Antibody Fv variants against a DUF2087 domain protein

The target is a DUF2087 domain-containing protein from Fusibacter ferrireducens: MQQGIERFLDEEGKLKLWPAKKAVQEQIYAHLAQKFTPGRDYTEHEVNAILASWHTFGDLFLLRRGLIESGWLLRERNGSRYWRNPERNEEQA

The starting Fv, numbered sequentially along each chain: VH: EVQLVESGGGLIQPGGSLRLSCAASGLTLDDRILHWVRQAPGKGLEWVSVLLAMDLPFYADSVKGRFTISRNNSKNTLYLQMNSLRAEDTAIYYCARNLHFTLGSWGQGTLVTVSS VL: DIQMTQSPSSVSASVGDRVTITCRASQGINNNLAWYQQKPGKAPQLLIYAASKLLSGVPPRFSGSGSGTDFTLTITSLQPEDFASYYCQQNSYIDSLTFGGGTKVEIK

Predicted complex (target, then binder):
Amino acid sequence: MQQGIERFLDEEGKLKLWPAKKAVQEQIYAHLAQKFTPGRDYTEHEVNAILASWHTFGDLFLLRRGLIESGWLLRERNGSRYWRNPERNEEQA
Amino acid sequence: EVQLVESGGGLIQPGGSLRLSCAASGLTLDDRILHWVRQAPGKGLEWVSVLLAMDLPFYADSVKGRFTISRNNSKNTLYLQMNSLRAEDTAIYYCARNLHFTLGSWGQGTLVTVSS
Amino acid sequence: DIQMTQSPSSVSASVGDRVTITCRASQGINNNLAWYQQKPGKAPQLLIYAASKLLSGVPPRFSGSGSGTDFTLTITSLQPEDFASYYCQQNSYIDSLTFGGGTKVEIK
């Protein structure tokens, strides 16, 4: 868990609030990316289940799009599989 | 205030099946991240399985294909269906809820003994 | 799989002593490490998460430190209720959680 985002997490470690500042949003995307195992492929359903497990406000599209746009996750253009971007694995801290 | 109570343990022969239950009170299990962890007698802790939101499961390699984690929200109960049991599955089995990526609330455990 | 090597396997100590327990991960896990206490006949209880953050209600004599691969749990003034087994656990990935082998803290 990264410092500086704790106030956006509930007591179970789930994201409960979405920050306005993009710098904080990037820290949240890095945090959420840690829920995905490098080298593993995921279906969109699996990505949704993982994201649903780690946030409370029900906006899967926001979080999934942000993970793709930030480059933490990569995907096939048709959405058939998602995976951790190997070039960003070292940026978790 | 949050209580998890495991049940369903017992003595079973190798190759047998057993279903463990974990009843929750003070907490609804809907879409929560829930784990099973086991501890062989006199040994350390071993993670077994997790159930995520939308009932997405993951398993330790040692139990993949033999164990199934599930929940019944109307009974507020988590299950571990254990098939093809082996002597090395002998352990106290704990259920736990996730807290900050860790195992925050634990039940008291239920003993499973697999022997001839 | 990320292997967790915990040491020592046991330690004999007196009330008031400083006790240090270490864990080493086989690869970098950032701060994704938890510490648990387990008293005989009881389930484990979470003490520390994110390597250094004390769970609410845990006495301040417990502290955790480290990042990357090397982690330490310290009890600064051992109390009678602290005689127990302690486990570290890495939680970098939800589909692969592993525990250290445990450390038994015994009365000298």

Every structure and outcome here is a computational prediction, and none has been measured in an assay.

Variant 1 combines heavy-chain A53P + light-chain D95R. Ala53, in CDR-H2, lies against target Ala52 and Ser53 and makes a backbone hydrogen bond to the serine, while Asp95, in CDR-L3, hydrogen-bonds to target Thr37. With both substitutions present, the binder's hold on the target is predicted to loosen sharply, and the starting design stays. No reliable bound arrangement emerges. Proline removes a backbone NH and arginine puts a long cation in place of a short acid, but we cannot tell which matters here.

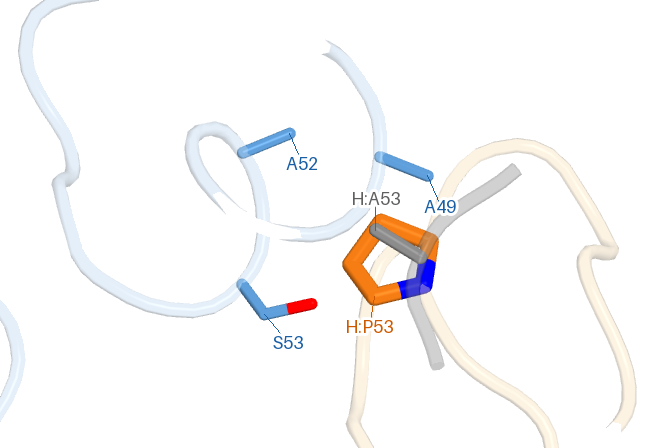
Heavy-chain A53P beside target Ala49, Ala52 and Ser53, with the old side chain gray, the new one orange and target residues blue. Only one of the repeated predictions is pictured each time, with dashes for its possible hydrogen bonds; only those that persist from model to model count as bonds in the text.

Variant 2 is heavy-chain L52W, at a CDR-H2 leucine that only grazes target Ile50 and Ser53. With tryptophan there, the binder is expected to bind much less avidly, and the substitution is dropped. The complex is too uncertain to read contacts from. Since this is the only change, a reasonable inference is that the double ring is too large for the space beside the target helix.

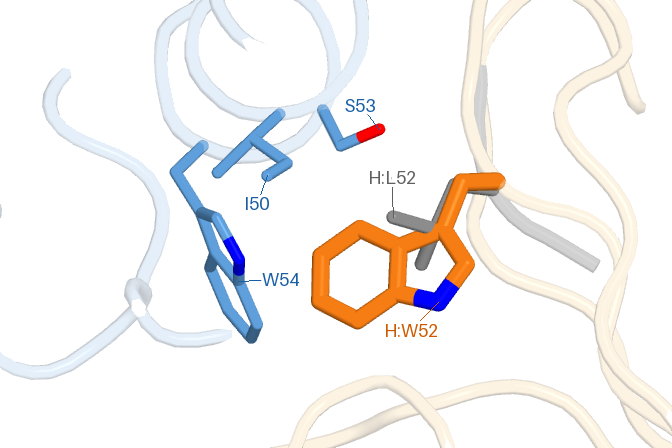
Heavy-chain L52W with target Ile50, Ser53 and Trp54.

Variant 3 is heavy-chain R32Y + light-chain Y93N. Arg32, in CDR-H1, forms a salt bridge with target Glu12, and Tyr93, in CDR-L3, rests on target Thr37 and Pro38. The modelled complex is weaker than that of the best design so far, so neither substitution is kept. There is no dependable geometry to inspect. Tyrosine cannot replace the arginine's charge, and asparagine offers much less packing surface than a ring, so either loss could be responsible.

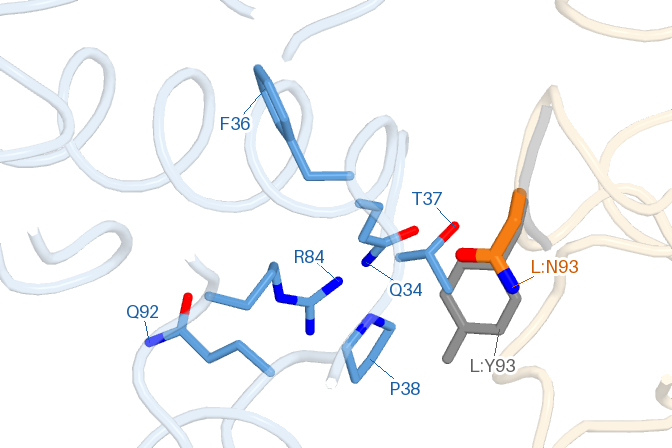
Light-chain Y93N and the target surface around Phe36, Thr37 and Pro38.

Variant 4 is heavy-chain L56P + light-chain N31W. Leu56, in CDR-H2, packs against target Glu46 and Ala49, whereas Asn31, in CDR-L1, just brushes target Met1. The prediction is a large loss of affinity, with no settled placement of the binder, and the pair is discarded. Proline may distort the loop and give up the leucine's reach, though the bulky tryptophan could also interfere.

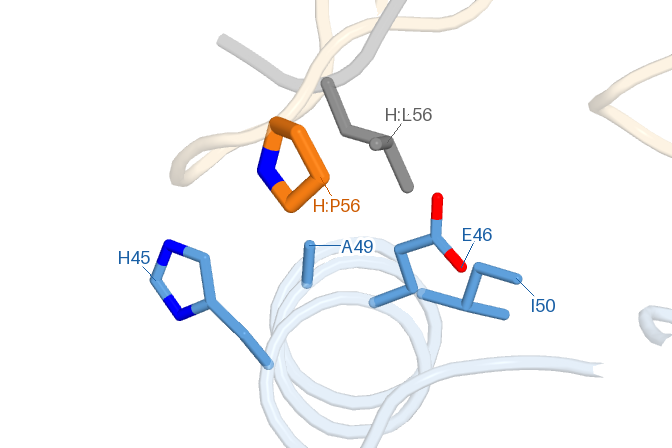
Heavy-chain L56P facing target His45, Glu46, Ala49 and Ile50.

Variant 5 is heavy-chain L52V + L56V, shortening both the leucine that skims target Ile50 and Ser53 and the one on target Glu46 and Ala49. Predicted binding remains comparable, and the starting design is retained. Val52 now meets target Ala49, and Val56 touches target His45 as well as Glu46 and Ala49. Heavy-chain Phe58 picks up target Glu46 and Ile50, and light-chain Asp95 gains a hydrogen bond to target Tyr42. The smaller side chains seem to let the loop repack without any net benefit.

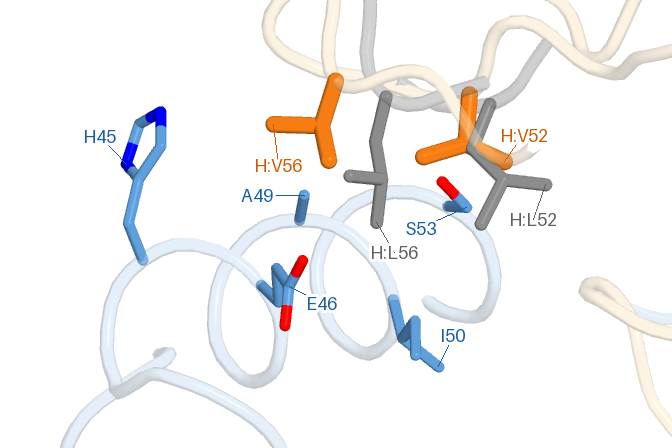
Heavy-chain L52V + L56V along target His45, Glu46, Ala49, Ile50 and Ser53.

Variant 6 is heavy-chain A53P + light-chain N32S. Ala53 has its packing on target Ala52 and Ser53 and its backbone hydrogen bond, while Asn32, in CDR-L1, has no consistent contact with the target. Applied to the best design so far, the pair strongly disfavors computed binding and is set aside. No trustworthy complex results. The proline is shared with variant 1, which makes it a suspect, but it has not been tested alone and the serine could act indirectly on the light-chain loops.

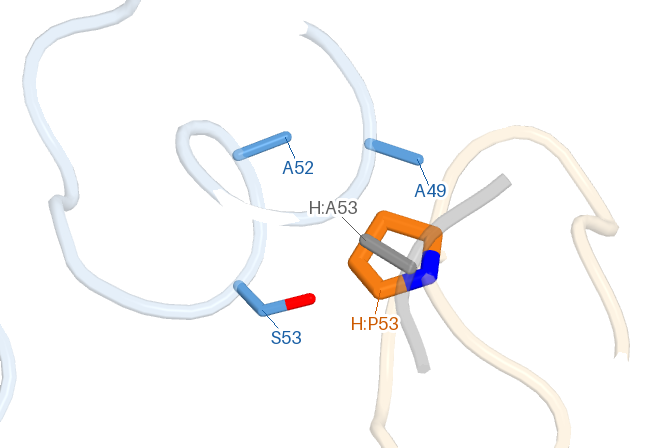
Heavy-chain A53P next to target Ala49, Ala52 and Ser53.

Variant 7 is heavy-chain A53P + N98V, pairing the same proline with a change at a CDR-H3 asparagine that lightly touches target Glu12 and Trp54. The binder's predicted hold on the target is about unchanged, so the starting design stays. Pro53 still packs on target Ala52 and Ser53, though without the hydrogen bond, and Val98 remains marginal. Elsewhere in the heavy chain, Asp31 gains a backbone hydrogen bond to target Lys14, Leu52 reaches target Ala49, and Leu99 reaches target Glu11. These contacts may offset the missing bond. Proline can evidently be accommodated in some contexts, so it cannot alone account for variants 1 and 6.

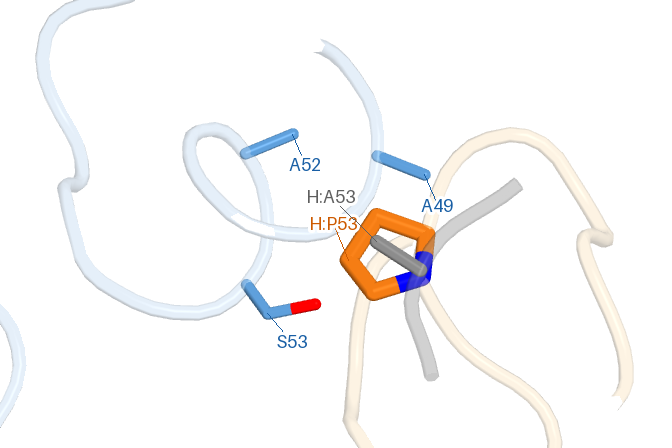
Heavy-chain A53P shown against target Ala49, Ala52 and Ser53.

Variant 8 is heavy-chain L52F + light-chain D95Q. Leu52 makes only glancing contact with target Ile50 and Ser53, and Asp95 hydrogen-bonds to target Thr37. With these substitutions, the binder is predicted to bind far more avidly, and this becomes the best design so far. Phe52 packs on target Ser53, while Gln95 keeps the Thr37 bond and adds one to the backbone of target Lys35. In the heavy chain, Leu56 gains target Ile50, Leu99 gains target Glu11, and Asn98 bonds to the backbone of target Glu12. A single ring plausibly fills space that leucine leaves open and tryptophan overfills. Glutamine is longer than aspartate and can donate a hydrogen bond to a backbone carbonyl. The credit cannot be divided between them.

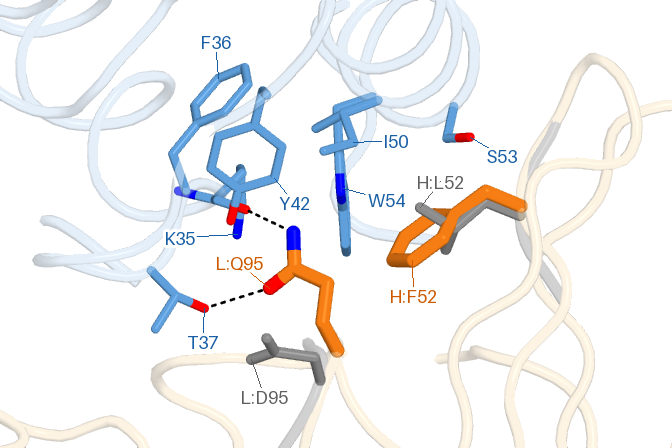
Heavy-chain L52F + light-chain D95Q with target Lys35, Thr37, Ile50 and Ser53.

Variant 9 is heavy-chain L56H + light-chain I94L. Leu56 now covers target Glu46, Ala49 and Ile50, and Ile94, in CDR-L3, packs on target Trp54. This complex is computed to be much less tight than the best design so far and is not carried forward. Its bound geometry is unresolved. A polar imidazole may suit the largely nonpolar Ala49 and Ile50 patch poorly, although the altered branching at light-chain 94 could matter too.

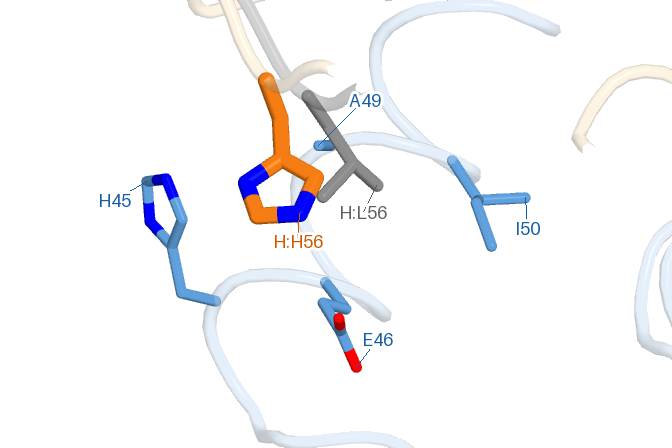
Heavy-chain L56H near target His45, Glu46, Ala49 and Ile50.

Variant 10 is heavy-chain I33L + L56I. Ile33, in CDR-H1, sits on target Ser53 and Trp54, and Leu56 on target Glu46, Ala49 and Ile50. The result is a large predicted loss of affinity, and both substitutions are dropped. Leu33 keeps the same partners, but Ile56 no longer reaches target Ile50, and heavy-chain Met54 loses target His45. On the other hand, heavy-chain Phe52 and Phe58 gain target Ala49 and Glu46 respectively, and heavy-chain Arg32 is no longer close to the like-charged target Lys14. These mixed changes do not explain so large a drop. Side-chain shape may matter, but branching alone at position 56 is an unlikely answer, since valine was tolerated in variant 5.

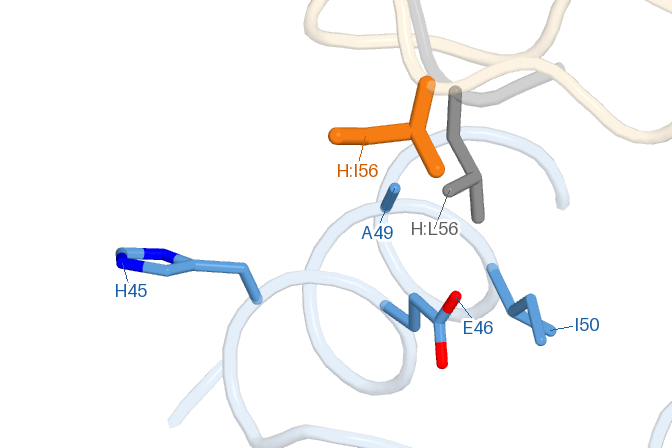
Heavy-chain L56I alongside target His45, Glu46, Ala49 and Ile50.

Variant 11 is light-chain N30Y, at a CDR-L1 asparagine in slight contact with target Gln34. Modelled binding stays much the same, and the substitution is not adopted. Tyr30 packs on target Gln34 and Gln92, and heavy-chain Phe101 gains a backbone-to-backbone hydrogen bond with target Glu12. The ring has room, but lying against flexible polar side chains at the rim probably contributes little.

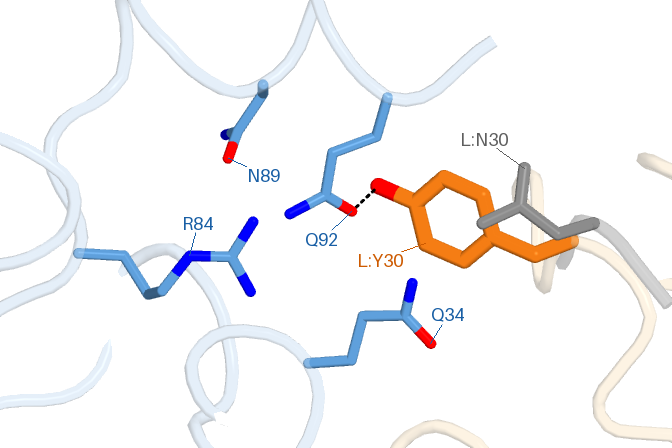
Light-chain N30Y among target Gln34, Arg84, Asn89 and Gln92.

Variant 12 is heavy-chain F52R + light-chain Y93I. Phe52 rests on target Ser53, and Tyr93 spans target Phe36, Thr37 and Pro38. Applied to the best design so far, the pair heavily disfavors predicted binding and is discarded. The binder finds no convincing position on the target. Arginine would bring a charge to a spot where nonpolar residues have worked, and isoleucine lacks tyrosine's broad face, so either may be at fault. Both replacements of Tyr93 have accompanied losses, though neither was tried alone.

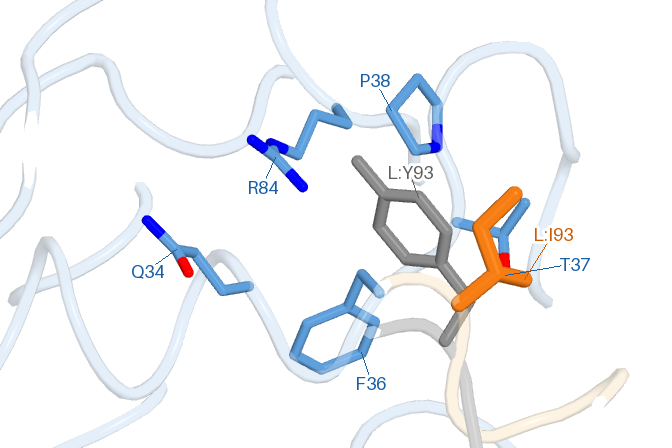
Light-chain Y93I, overlaid on the earlier design's pose, with target Phe36, Thr37 and Pro38.

Variant 13 is heavy-chain F101G + light-chain N30Y. In the best design so far, Phe101 of CDR-H3 packs on target Leu9 and Gly13, and Asn30 grazes target Gln34. With both changes, the binder's hold is predicted to tighten, making this the new best design so far. Gly101 only brushes target Trp54, while Tyr30 bonds to the backbone of target Asn89 and packs on target Glu90 and Gln92. CDR-H3 rearranges its contacts: Asn98 trades its bond to target Glu12 for packing on target Trp54, and Leu99 leaves target Glu11. His100 shifts its backbone-to-backbone bond from target Glu11 to Glu12 and makes a new bond to the Glu11 backbone. Because N30Y alone was neutral, the gain points to the glycine, by itself or together with the tyrosine. Removing the ring may let CDR-H3 settle better against the target loop.

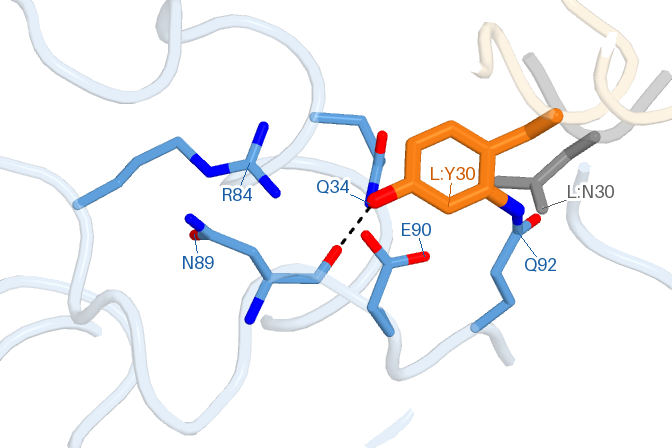
Light-chain N30Y with target Gln34, Asn89, Glu90 and Gln92.

Variant 14 is heavy-chain L56W + G101Y. Leu56 here packs on target Glu46 and Ala49, and Gly101 lies at the edge of target Trp54. With this pair, the binder is expected to bind much less avidly, and neither change is kept. No well-defined complex is obtained. Tryptophan may crowd the target helix, while tyrosine restores the kind of bulk that variant 13 removed, and the two effects cannot be separated.

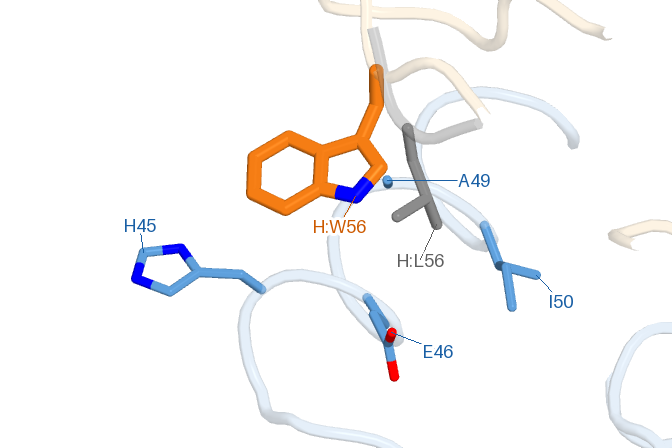
Heavy-chain L56W opposite target His45, Glu46, Ala49 and Ile50.

Variant 15 is heavy-chain P57A, at a CDR-H2 proline with no persistent target contact. The modelled complex is tighter than that of the best design so far, and the substitution is kept. Ala57 makes no steady contact either, but heavy-chain Met54 gains a backbone hydrogen bond to target His45, and light-chain Ile94 gains one to target Thr37 along with packing on target Ile50. A salt bridge from light-chain Lys53 to target Glu6 is lost, as is the contact of light-chain Tyr93 with target Pro38. The effect appears indirect, perhaps because releasing the proline's constraint lets the loop, and with it the whole Fv, sit differently.

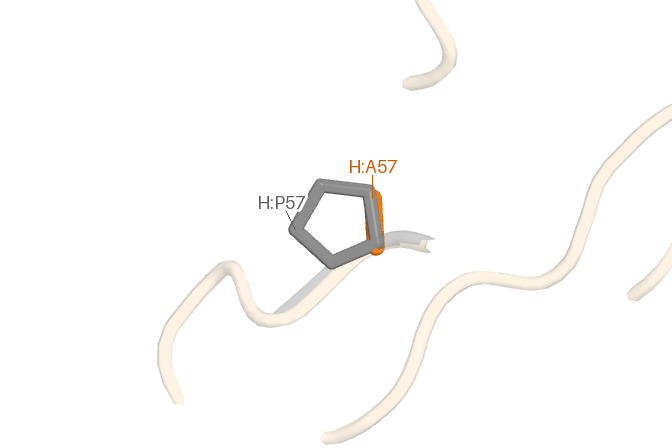
Heavy-chain P57A, with no target residue near enough to be drawn.

Variant 15 is the best design overall, with a confidently modelled interface and predicted binding far stronger than the start. It carries heavy-chain L52F + P57A + F101G and light-chain N30Y + D95Q: VH: EVQLVESGGGLIQPGGSLRLSCAASGLTLDDRILHWVRQAPGKGLEWVSVLFAMDLAFYADSVKGRFTISRNNSKNTLYLQMNSLRAEDTAIYYCARNLHGTLGSWGQGTLVTVSS VL: DIQMTQSPSSVSASVGDRVTITCRASQGIYNNLAWYQQKPGKAPQLLIYAASKLLSGVPPRFSGSGSGTDFTLTITSLQPEDFASYYCQQNSYIQSLTFGGGTKVEIK

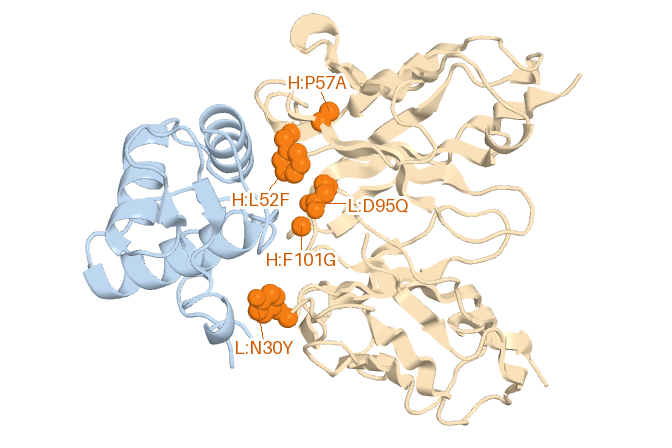
The final complex, with the target pale blue, the binder pale orange and side chains that differ from the start as orange spheres.

The predictions favor a binder that covers the target helix from His45 to Trp54 with closely fitted nonpolar side chains. Heavy-chain Ile33, Phe52, Ala53, Met54 and Leu56 do this, helped by light-chain Ile94, with backbone hydrogen bonds from heavy-chain 53 and 54. Phenylalanine at heavy-chain 52 and leucine at 56 are the best-supported choices. Valines at both were neutral in the starting design, whereas every other replacement of Leu56 came in a pair predicted to bind much worse.

At the target's Glu11 and Glu12 loop, the favored design offers positive charge from heavy-chain Arg32 and Arg97 and hydrogen bonds from His100, although Arg32 also lies near target Lys14. Around target Thr37, it uses an aromatic residue at light-chain 93 and a neutral hydrogen-bonding glutamine at 95. Small residues are preferred at heavy-chain 57 and 101, apparently to let the loops adjust, while light-chain Tyr30 adds rim contact with no predicted benefit on its own.

The clearest thing to avoid is tryptophan at heavy-chain 52. On the weaker evidence of paired substitutions, the predictions also argue against arginine at heavy-chain 52 or light-chain 95, new prolines in CDR-H2, rings at heavy-chain 56 or 101, and giving up heavy-chain Arg32 or light-chain Tyr93.